Researcher: The target is the SUF system Fe-S cluster assembly protein: MDTGKIKEQIIEQIQTIYDPEIPVDIWELGLIYDIDVKEDGSVILLMTLTSPACPVAESLPMEVQEKVIGLAGVTDVDLRLVWDPPWSKERMSDEAKLALDMF

The starting binder is a nanobody, numbered sequentially rather than by an antibody scheme: QVQLQESGGGLVQAGGSLRLSCAASGSISDYRAMTWYRQAPGKQREWVATMYSVGRIKYASSVEGRFTLSRDNAKNTVYLQMNSLKPEDTAVYYCNLRGFLSEYWGQGTQVTVSS

The predicted pose of the binder on its target:
């Protein structure tokens, strides 16, 4: 099994998902802390939200889980919301920071 | 806190069937994934099957076509129907419930398949 290719496909799916408050996909926003693809195709995915009080705290992780479990080669998805370390704007990609600052 | 209790394990001849139950002390409808794992002596824990809250079910290739997950939300219970059992299915079977912020494990139930 090519776990690196599966990880690339997971990232591509994540890049289609946008934060409802900040117009940046959640990969560029820095919400994904870790993706661990095992040889059996199981995935442990660590993610956070911009705030623990976010009103979409259930829907956003659900969307990520759904896109990932739909990929070929993925067997089991263990998505975990974590708050440590807390998210901050410094986690955004340089490209996202520049795009937001231009307006 | 949610407590999980597996039942339904036992000794069965190859080709036989067993139905495992995982009874939860609280509502299971609030969780994103309901999973069975198994562990044979001296081996790593193996993923068996997962039912996601949105209705998607996935099975390990070693059990697909033989095992069936189901649930009864009114009884807060997840079931694993195991048919056409093989000696290789011998293991302690563990029930797991996952939310995005929480995870609970049962204590396990022994399944032994004799040849």
């Amino acid at each position: 099994m090519d776990t690196g290719k599966i990880k690339e496909q997971i990232i591509e799916q994540i890049q289609t998902i946008y934060d409802p408050e900040i117009p940046v996909d959640i990969w560029e926003l820095g919400l994904i802390y870790d993706i661990d693809v095992k040889e059996d195709g199981s995935v442990i995915l660590l993610m956070t939200l911009t705030s623990p009080a976010c009103p979409v705290a259930e829907s956003l992780p659900m969307e990520v889980q759904e896109k990932v479990i739909g990929l070929a080669g993925v067997t089991d998805v263990d998505l975990r919301l974590v708050w440590d370390p807390p998210w901050s704007k410094e986690r955004m990609s340089d490209e996202a920071k520049l795009a937001l600052d231009m307006f | 806190q949610v407590q999980l209790q597996e039942s339904g394990g036992g000794l069965v001849q190859a080709g036989g069937s067993l139905r495992l139950s995982c009874a939860a002390s609280g509502s299971i409808s609030d969780y994103r994934a309901m999973t069975w794992y198994r562990q044979a002596p001296g081996k790593q824990r193996e993923w068996v099957a997962t039912m996601y809250s949105v209705g998607r079910i996935k099975y390990a290739s070693s059990v697909e076509g033989r095992f069936t997950l189901s649930r009864d939300n009114a009884k807060n219970t997840v079931y694993l129907q195991m048919n056409s059992l093989k000696p290789e299915d011998t293991a302690v079977y563990y029930c797991n419930l996952r939310g995005f912020l929480s995870e609970y494990w049962g204590q396990g139930t022994q399944v032994t398949v004799s040849s």

Modeller: All structures and binding outcomes here are predictions, with no measurements behind them.

Researcher: Would you expect p.Tyr52Gln, in the binder's CDR2, to destabilise the complex?

Modeller: Yes, it is predicted to be greatly destabilised. Tyr52 rests against target Gln65 and Ile69 and hydrogen-bonds to Asp76 and the Val77 backbone. With glutamine, no reliable binding arrangement emerges, suggesting that a flexible amide cannot replace the ring's broad surface.

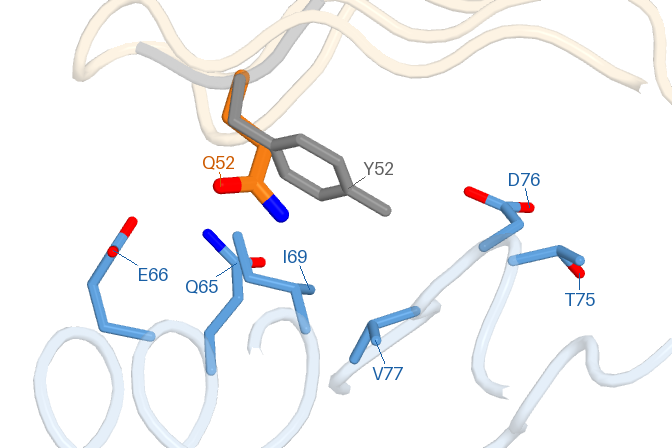
The p.Tyr52Gln mutant is overlaid on the parent pose, with the old side chain gray, the new one orange, and target residues including Gln65, Ile69 and Asp76 blue. Only one of the repeated predictions is pictured each time, with dashes for its possible hydrogen bonds; the text goes by what most predictions agree on, which may be fewer bonds.

Researcher: Is p.Tyr52Trp expected to let the binder engage the target more strongly?

Modeller: Yes, predicted binding is stronger, and this mutant becomes the parent sequence. Trp52 gives up tyrosine's hydrogen bonds but lies against target Asp76 and Val77 as well as Gln65 and Ile69. The larger ring probably covers the space between the target's helix and strand better.

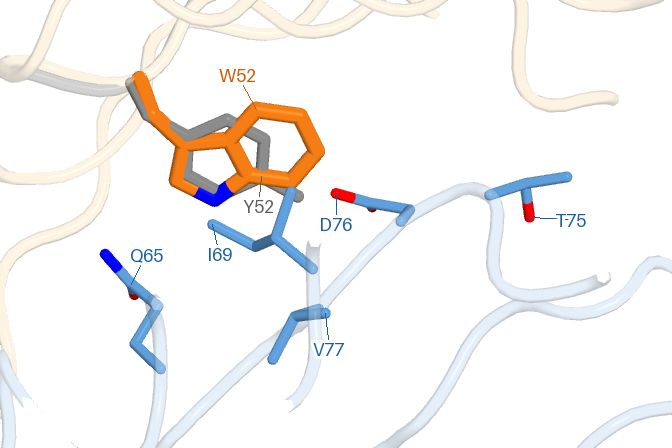
The p.Tyr52Trp site is shown with target Gln65, Ile69, Asp76 and Val77.

Researcher: Does predicted binding rise after p.Arg32Trp + p.Val54Tyr + p.Lys58Arg, spanning CDR1 and CDR2?

Modeller: No, computed binding falls sharply. In the parent sequence, Arg32 forms a salt bridge with target Glu58, Val54 meets target Met62 and Glu66, and Lys58 hydrogen-bonds to the target backbone. The mutant cannot be placed with confidence. Added bulk may be responsible, but no single mutation can be blamed.

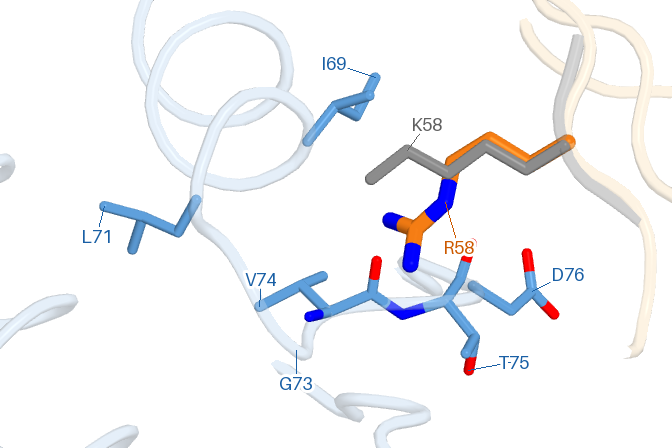
The p.Lys58Arg mutation is overlaid on the parent pose near target Ile69, Val74 and Thr75.

Researcher: Should we expect p.Phe100Gln, in CDR3, to strengthen the binder's grip?

Modeller: No, the modelled grip is far weaker. Phe100 nestles against target Pro61, Met62 and Leu79, while its backbone hydrogen-bonds to that of target Leu81. Polar glutamine presumably suits this hydrophobic patch poorly, and no dependable complex emerges.

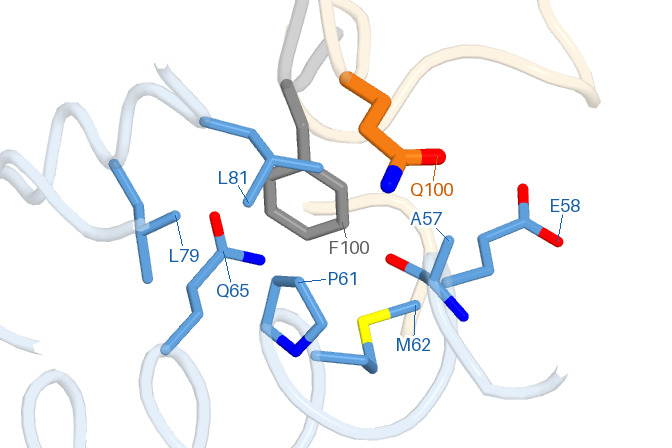
The p.Phe100Gln mutant is superimposed on the parent pose beside target Pro61, Met62 and Leu79.

Researcher: Is p.Lys58Val, in CDR2, an upgrade over the parent sequence?

Modeller: No, it is a large predicted downgrade. Lys58 hydrogen-bonds to the backbone of target Ile69 and Val74 and lies along Ile69 and Thr75. Valine has neither the reach nor the amino group, which may explain why the mutant's placement is uncertain.

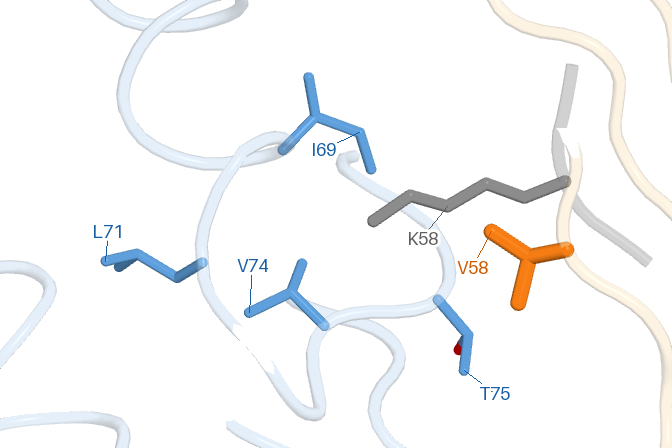
The p.Lys58Val site appears with target Ile69, Val74 and Thr75.

Researcher: Comment on whether p.Thr50Ala + p.Arg56Lys + p.Phe100Asp, across CDR2 and CDR3, favours predicted binding.

Modeller: It is computed to disfavour binding heavily, with no convincing pose. Alanine cannot keep Thr50's hydrogen bond to target Asp76, lysine may alter Arg56's salt bridge to target Glu66, and aspartate brings charge to the hydrophobic patch. Their effects cannot be separated.

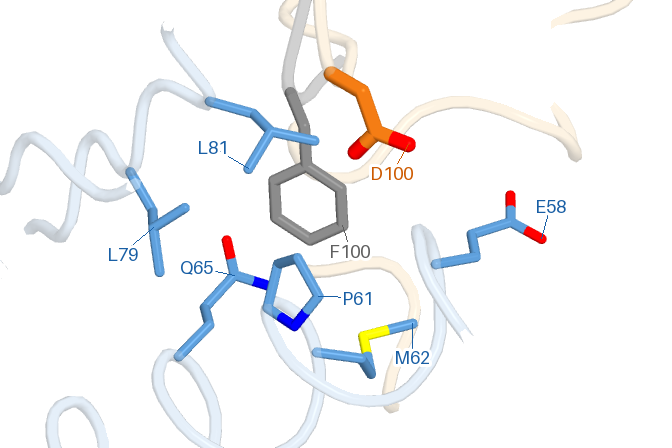
The p.Phe100Asp mutation is laid onto the parent pose near target Pro61, Met62 and Leu79.

Researcher: Would you expect p.Arg32Val, in CDR1, to destabilise the complex?

Modeller: No, it is predicted to be greatly stabilised, and this becomes the parent sequence. Arginine's salt bridge to target Glu58 and its packing against Met62 give way to faint contact with Met62 and Gln65. Meanwhile, binder Trp52 gains a hydrogen bond to the target's Val77 backbone, and binder Leu101 meets target Trp83. A compact residue here may let the rest of the interface settle better.

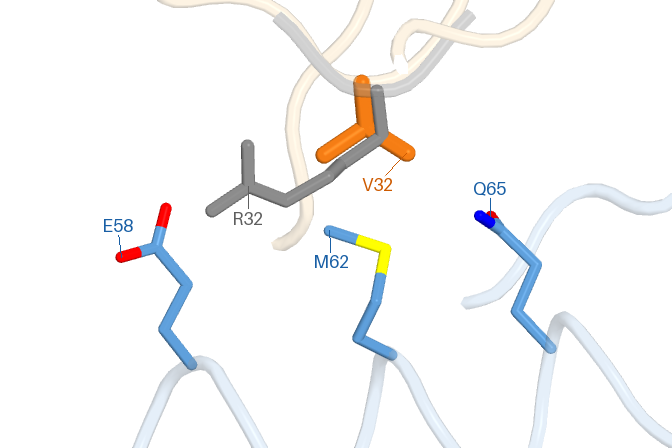
The p.Arg32Val site is shown with target Glu58, Met62 and Gln65.

Researcher: Will p.Arg98Tyr, in CDR3, let the modelled binder engage more strongly?

Modeller: No, it is expected to engage far less strongly. Arg98 forms salt bridges with target Asp76 and Asp78 and hydrogen-bonds to the Val77 backbone between them. The mutant has no trustworthy pose, probably because neutral tyrosine cannot complement this acidic strand.

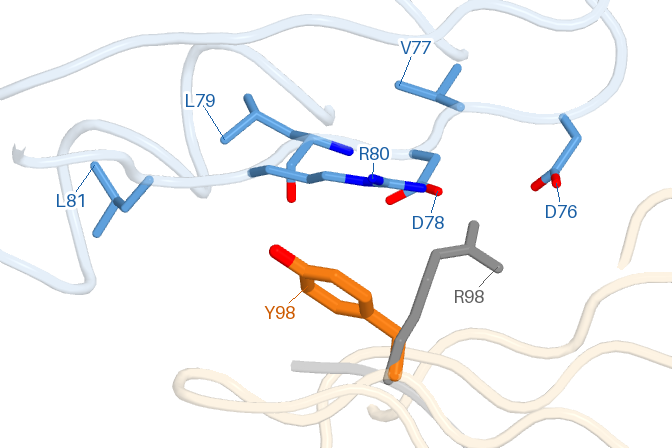
The p.Arg98Tyr mutant is overlaid on the parent pose beside target Asp76, Val77 and Asp78.

Researcher: Determine whether predicted binding rises after p.Ser53Thr, in CDR2.

Modeller: It stays about flat in the prediction, so the parent sequence stands. Ser53 only grazes target Met62, and threonine makes no lasting contact. Binder Trp52 loses its packing with target Gln65 and its hydrogen bond to Val77, apparently at little cost.

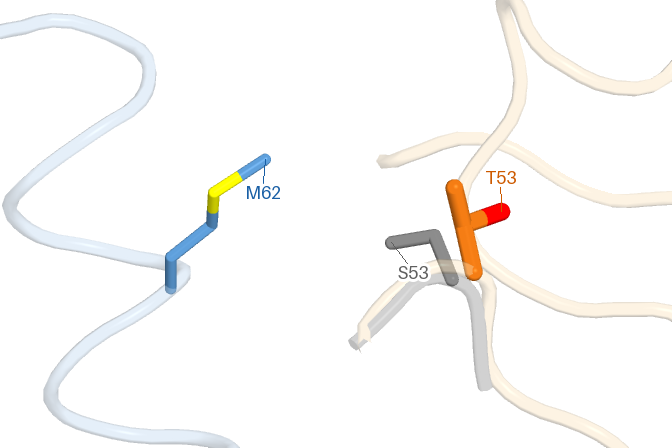
The p.Ser53Thr site appears beside target Met62.

Researcher: Would p.Val32Phe, in CDR1, strengthen the modelled grip?

Modeller: No, it is predicted to weaken it greatly. Val32 just brushes target Met62 and Gln65, and with phenylalanine the binder finds no reliable position. Since arginine also fares much worse than valine, room here seems limited.

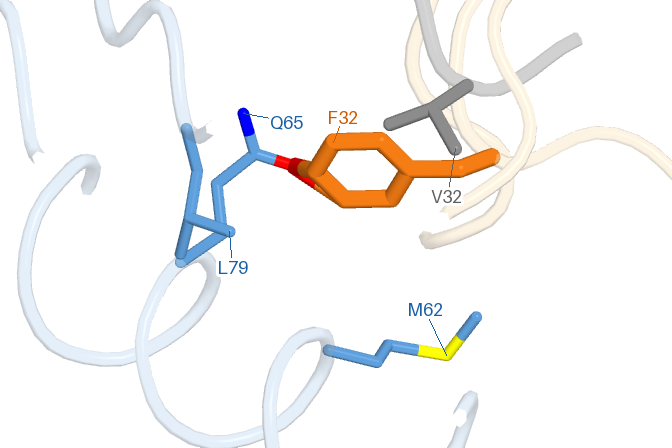
The p.Val32Phe site is shown with target Met62, Gln65 and Leu79.

Researcher: Is the CDR2 mutation p.Lys58Arg, on its own, an upgrade?

Modeller: No, it is a major computed downgrade. Arginine keeps the hydrogen bonds to the backbone of target Ile69 and Val74 and also reaches that of Thr75, but loses lysine's packing against Ile69 and Thr75. Binder Trp52 also loses its hold on target Gln65 and Val77. The broader guanidinium group may disturb the fit despite conserving the charge.

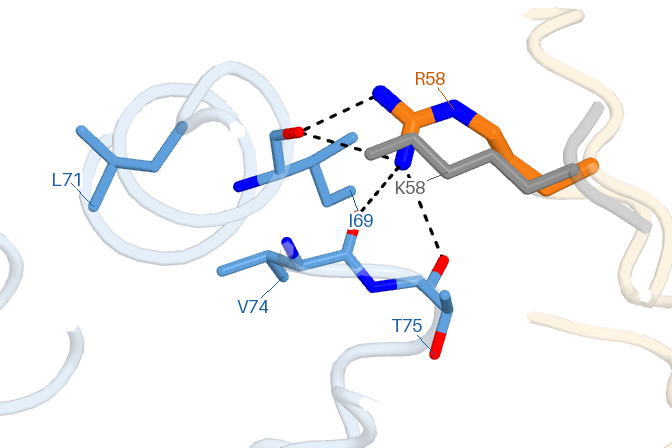
The p.Lys58Arg site appears with target Ile69, Val74 and Thr75.

Researcher: Does p.Val54Thr + p.Arg56Thr + p.Gly99Asn, across CDR2 and CDR3, favour or disfavour predicted binding?

Modeller: It favours binding in the prediction and becomes the parent sequence. Thr54 keeps valine's contact with target Glu66 and, having a hydroxyl, adds a hydrogen bond to it. Thr56 gives up arginine's salt bridge to that glutamate and now only skims target Ile69. Asn99, like glycine, hardly meets target Leu79. Binder Phe100 gains contact with target Gln65, while binder Leu101 leaves target Trp83. The new hydrogen bond may help, but the credit belongs to the set.

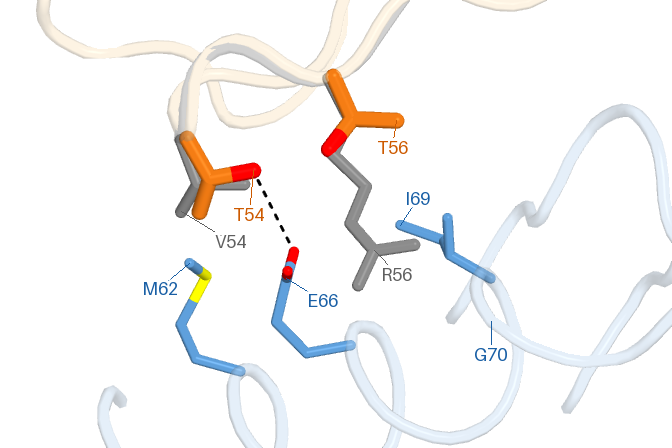
The p.Val54Thr + p.Arg56Thr sites are shown with target Met62, Glu66 and Ile69.

Researcher: Would you expect p.Val32Asn + p.Trp52Tyr + p.Phe100Pro, one in each CDR, to destabilise the complex?

Modeller: Yes, severe destabilisation is predicted. Asn32 stays as peripheral as valine. Tyr52 hydrogen-bonds to the backbone of target Thr75 and Val77 but lacks tryptophan's packing against Asp76 and Val77. Pro100 keeps the backbone bond to target Leu81 yet loses Pro61, Met62 and Gln65. Reduced aromatic coverage is a plausible cause, though no mutation is isolated here.

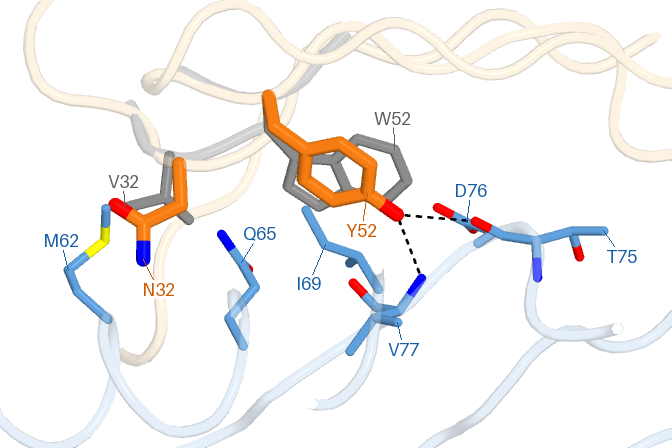
The p.Val32Asn + p.Trp52Tyr sites appear with target Met62, Gln65, Ile69 and Val77.

Researcher: Will p.Leu101Val, in CDR3, give stronger predicted engagement?

Modeller: No, it is modelled as about equally strong, and leucine stays. Leu101 leans on target Leu81, which the shorter valine scarcely reaches, so this contact seems to contribute little.

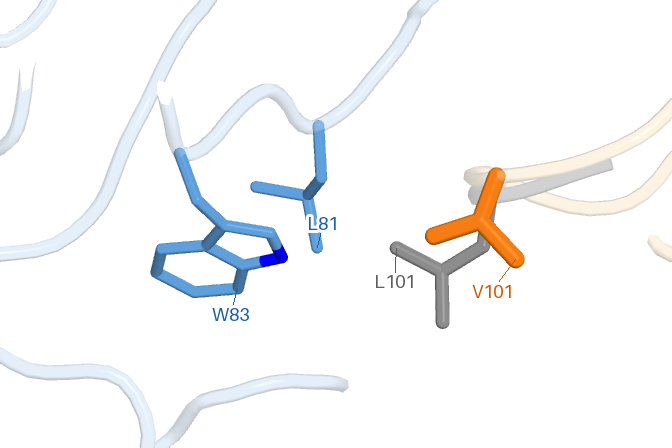
The p.Leu101Val site is shown with target Leu81 and Trp83.

Researcher: Does computed binding rise after p.Asn99Glu, in CDR3?

Modeller: No, it is predicted to fall steeply. Asparagine's light touch on target Leu79 disappears, and binder Phe100 loses target Gln65, although binder Leu101 regains target Trp83. These small shifts hardly explain the drop. Longer-range repulsion from the acidic target surface is one possibility.

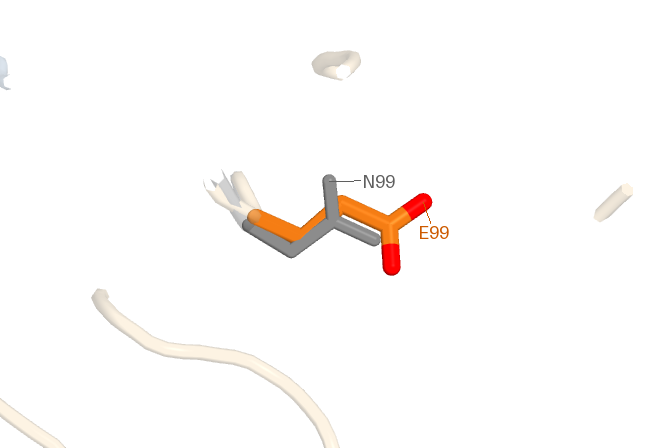
The p.Asn99Glu site is shown with no target residue near enough to draw.

Researcher: Would p.Lys58Asp, in CDR2, strengthen the predicted grip?

Modeller: No, the computed grip is much weaker, and the binder's position becomes uncertain. Lysine donates hydrogen bonds to the backbone of target Ile69 and Val74. Short, negative aspartate cannot, and it probably sits poorly near their carbonyl oxygens.

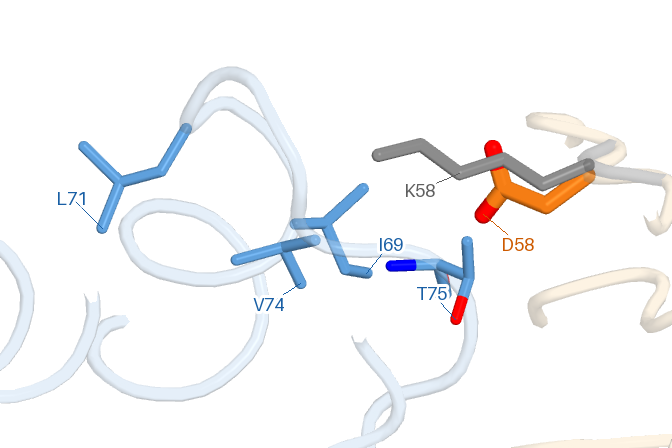
The p.Lys58Asp mutant is laid onto the parent pose near target Ile69, Val74 and Thr75.

Researcher: Is p.Phe100Ile, in CDR3, an upgrade over the parent sequence?

Modeller: No, it is a steep predicted downgrade. Phe100 spans target Pro61, Met62, Gln65 and Leu79, whereas isoleucine yields no credible complex. Hydrophobicity alone appears insufficient, and the ring's size and flatness probably matter.

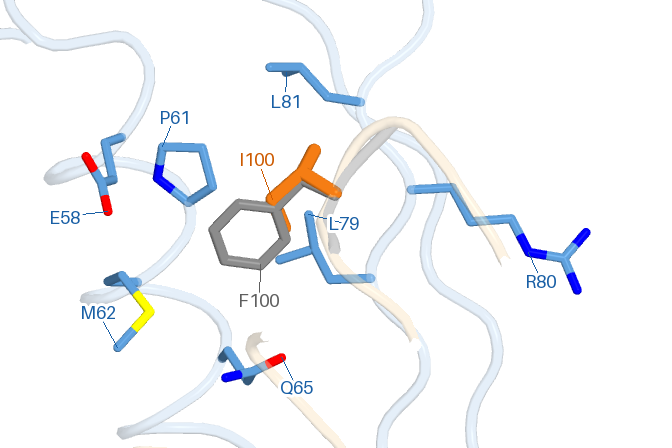
The p.Phe100Ile mutant is overlaid on the parent pose beside target Pro61, Met62, Gln65 and Leu79.

Researcher: Which design comes out best overall?

Modeller: The one carrying p.Arg32Val + p.Tyr52Trp + p.Val54Thr + p.Arg56Thr + p.Gly99Asn, predicted to bind far better than the starting nanobody: QVQLQESGGGLVQAGGSLRLSCAASGSISDYVAMTWYRQAPGKQREWVATMWSTGTIKYASSVEGRFTLSRDNAKNTVYLQMNSLKPEDTAVYYCNLRNFLSEYWGQGTQVTVSS

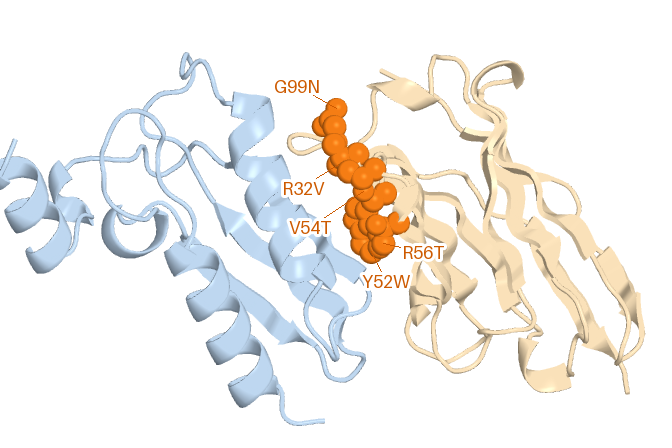
The whole final complex shows the target in pale blue and the binder in pale orange, with side chains that differ from the start as orange spheres.

Researcher: What does this target want from a binder?

Modeller: The predictions favour aromatic rings bridging its helix and neighbouring strand: tryptophan at binder position 52, against target Gln65, Ile69, Asp76 and Val77, and phenylalanine at binder position 100, over target Pro61, Met62 and Leu79. They also favour binder Arg98 opposite target Asp76 and Asp78, and specifically lysine at binder position 58 to reach the target backbone. On the binder's periphery, compact valine suits position 32, while Thr54, Thr56 and Asn99 are supported only as a group. Positions 53 and 101 tolerate the conservative changes tried.

In the binder, the predictions argue against bulk at 32, glutamate at 99, losing the ring at 52 or 100, tyrosine at 98, and replacing Lys58, even with arginine. Not every salt bridge needs keeping, since predicted binding improves in mutants that surrender those of binder Arg32 and Arg56.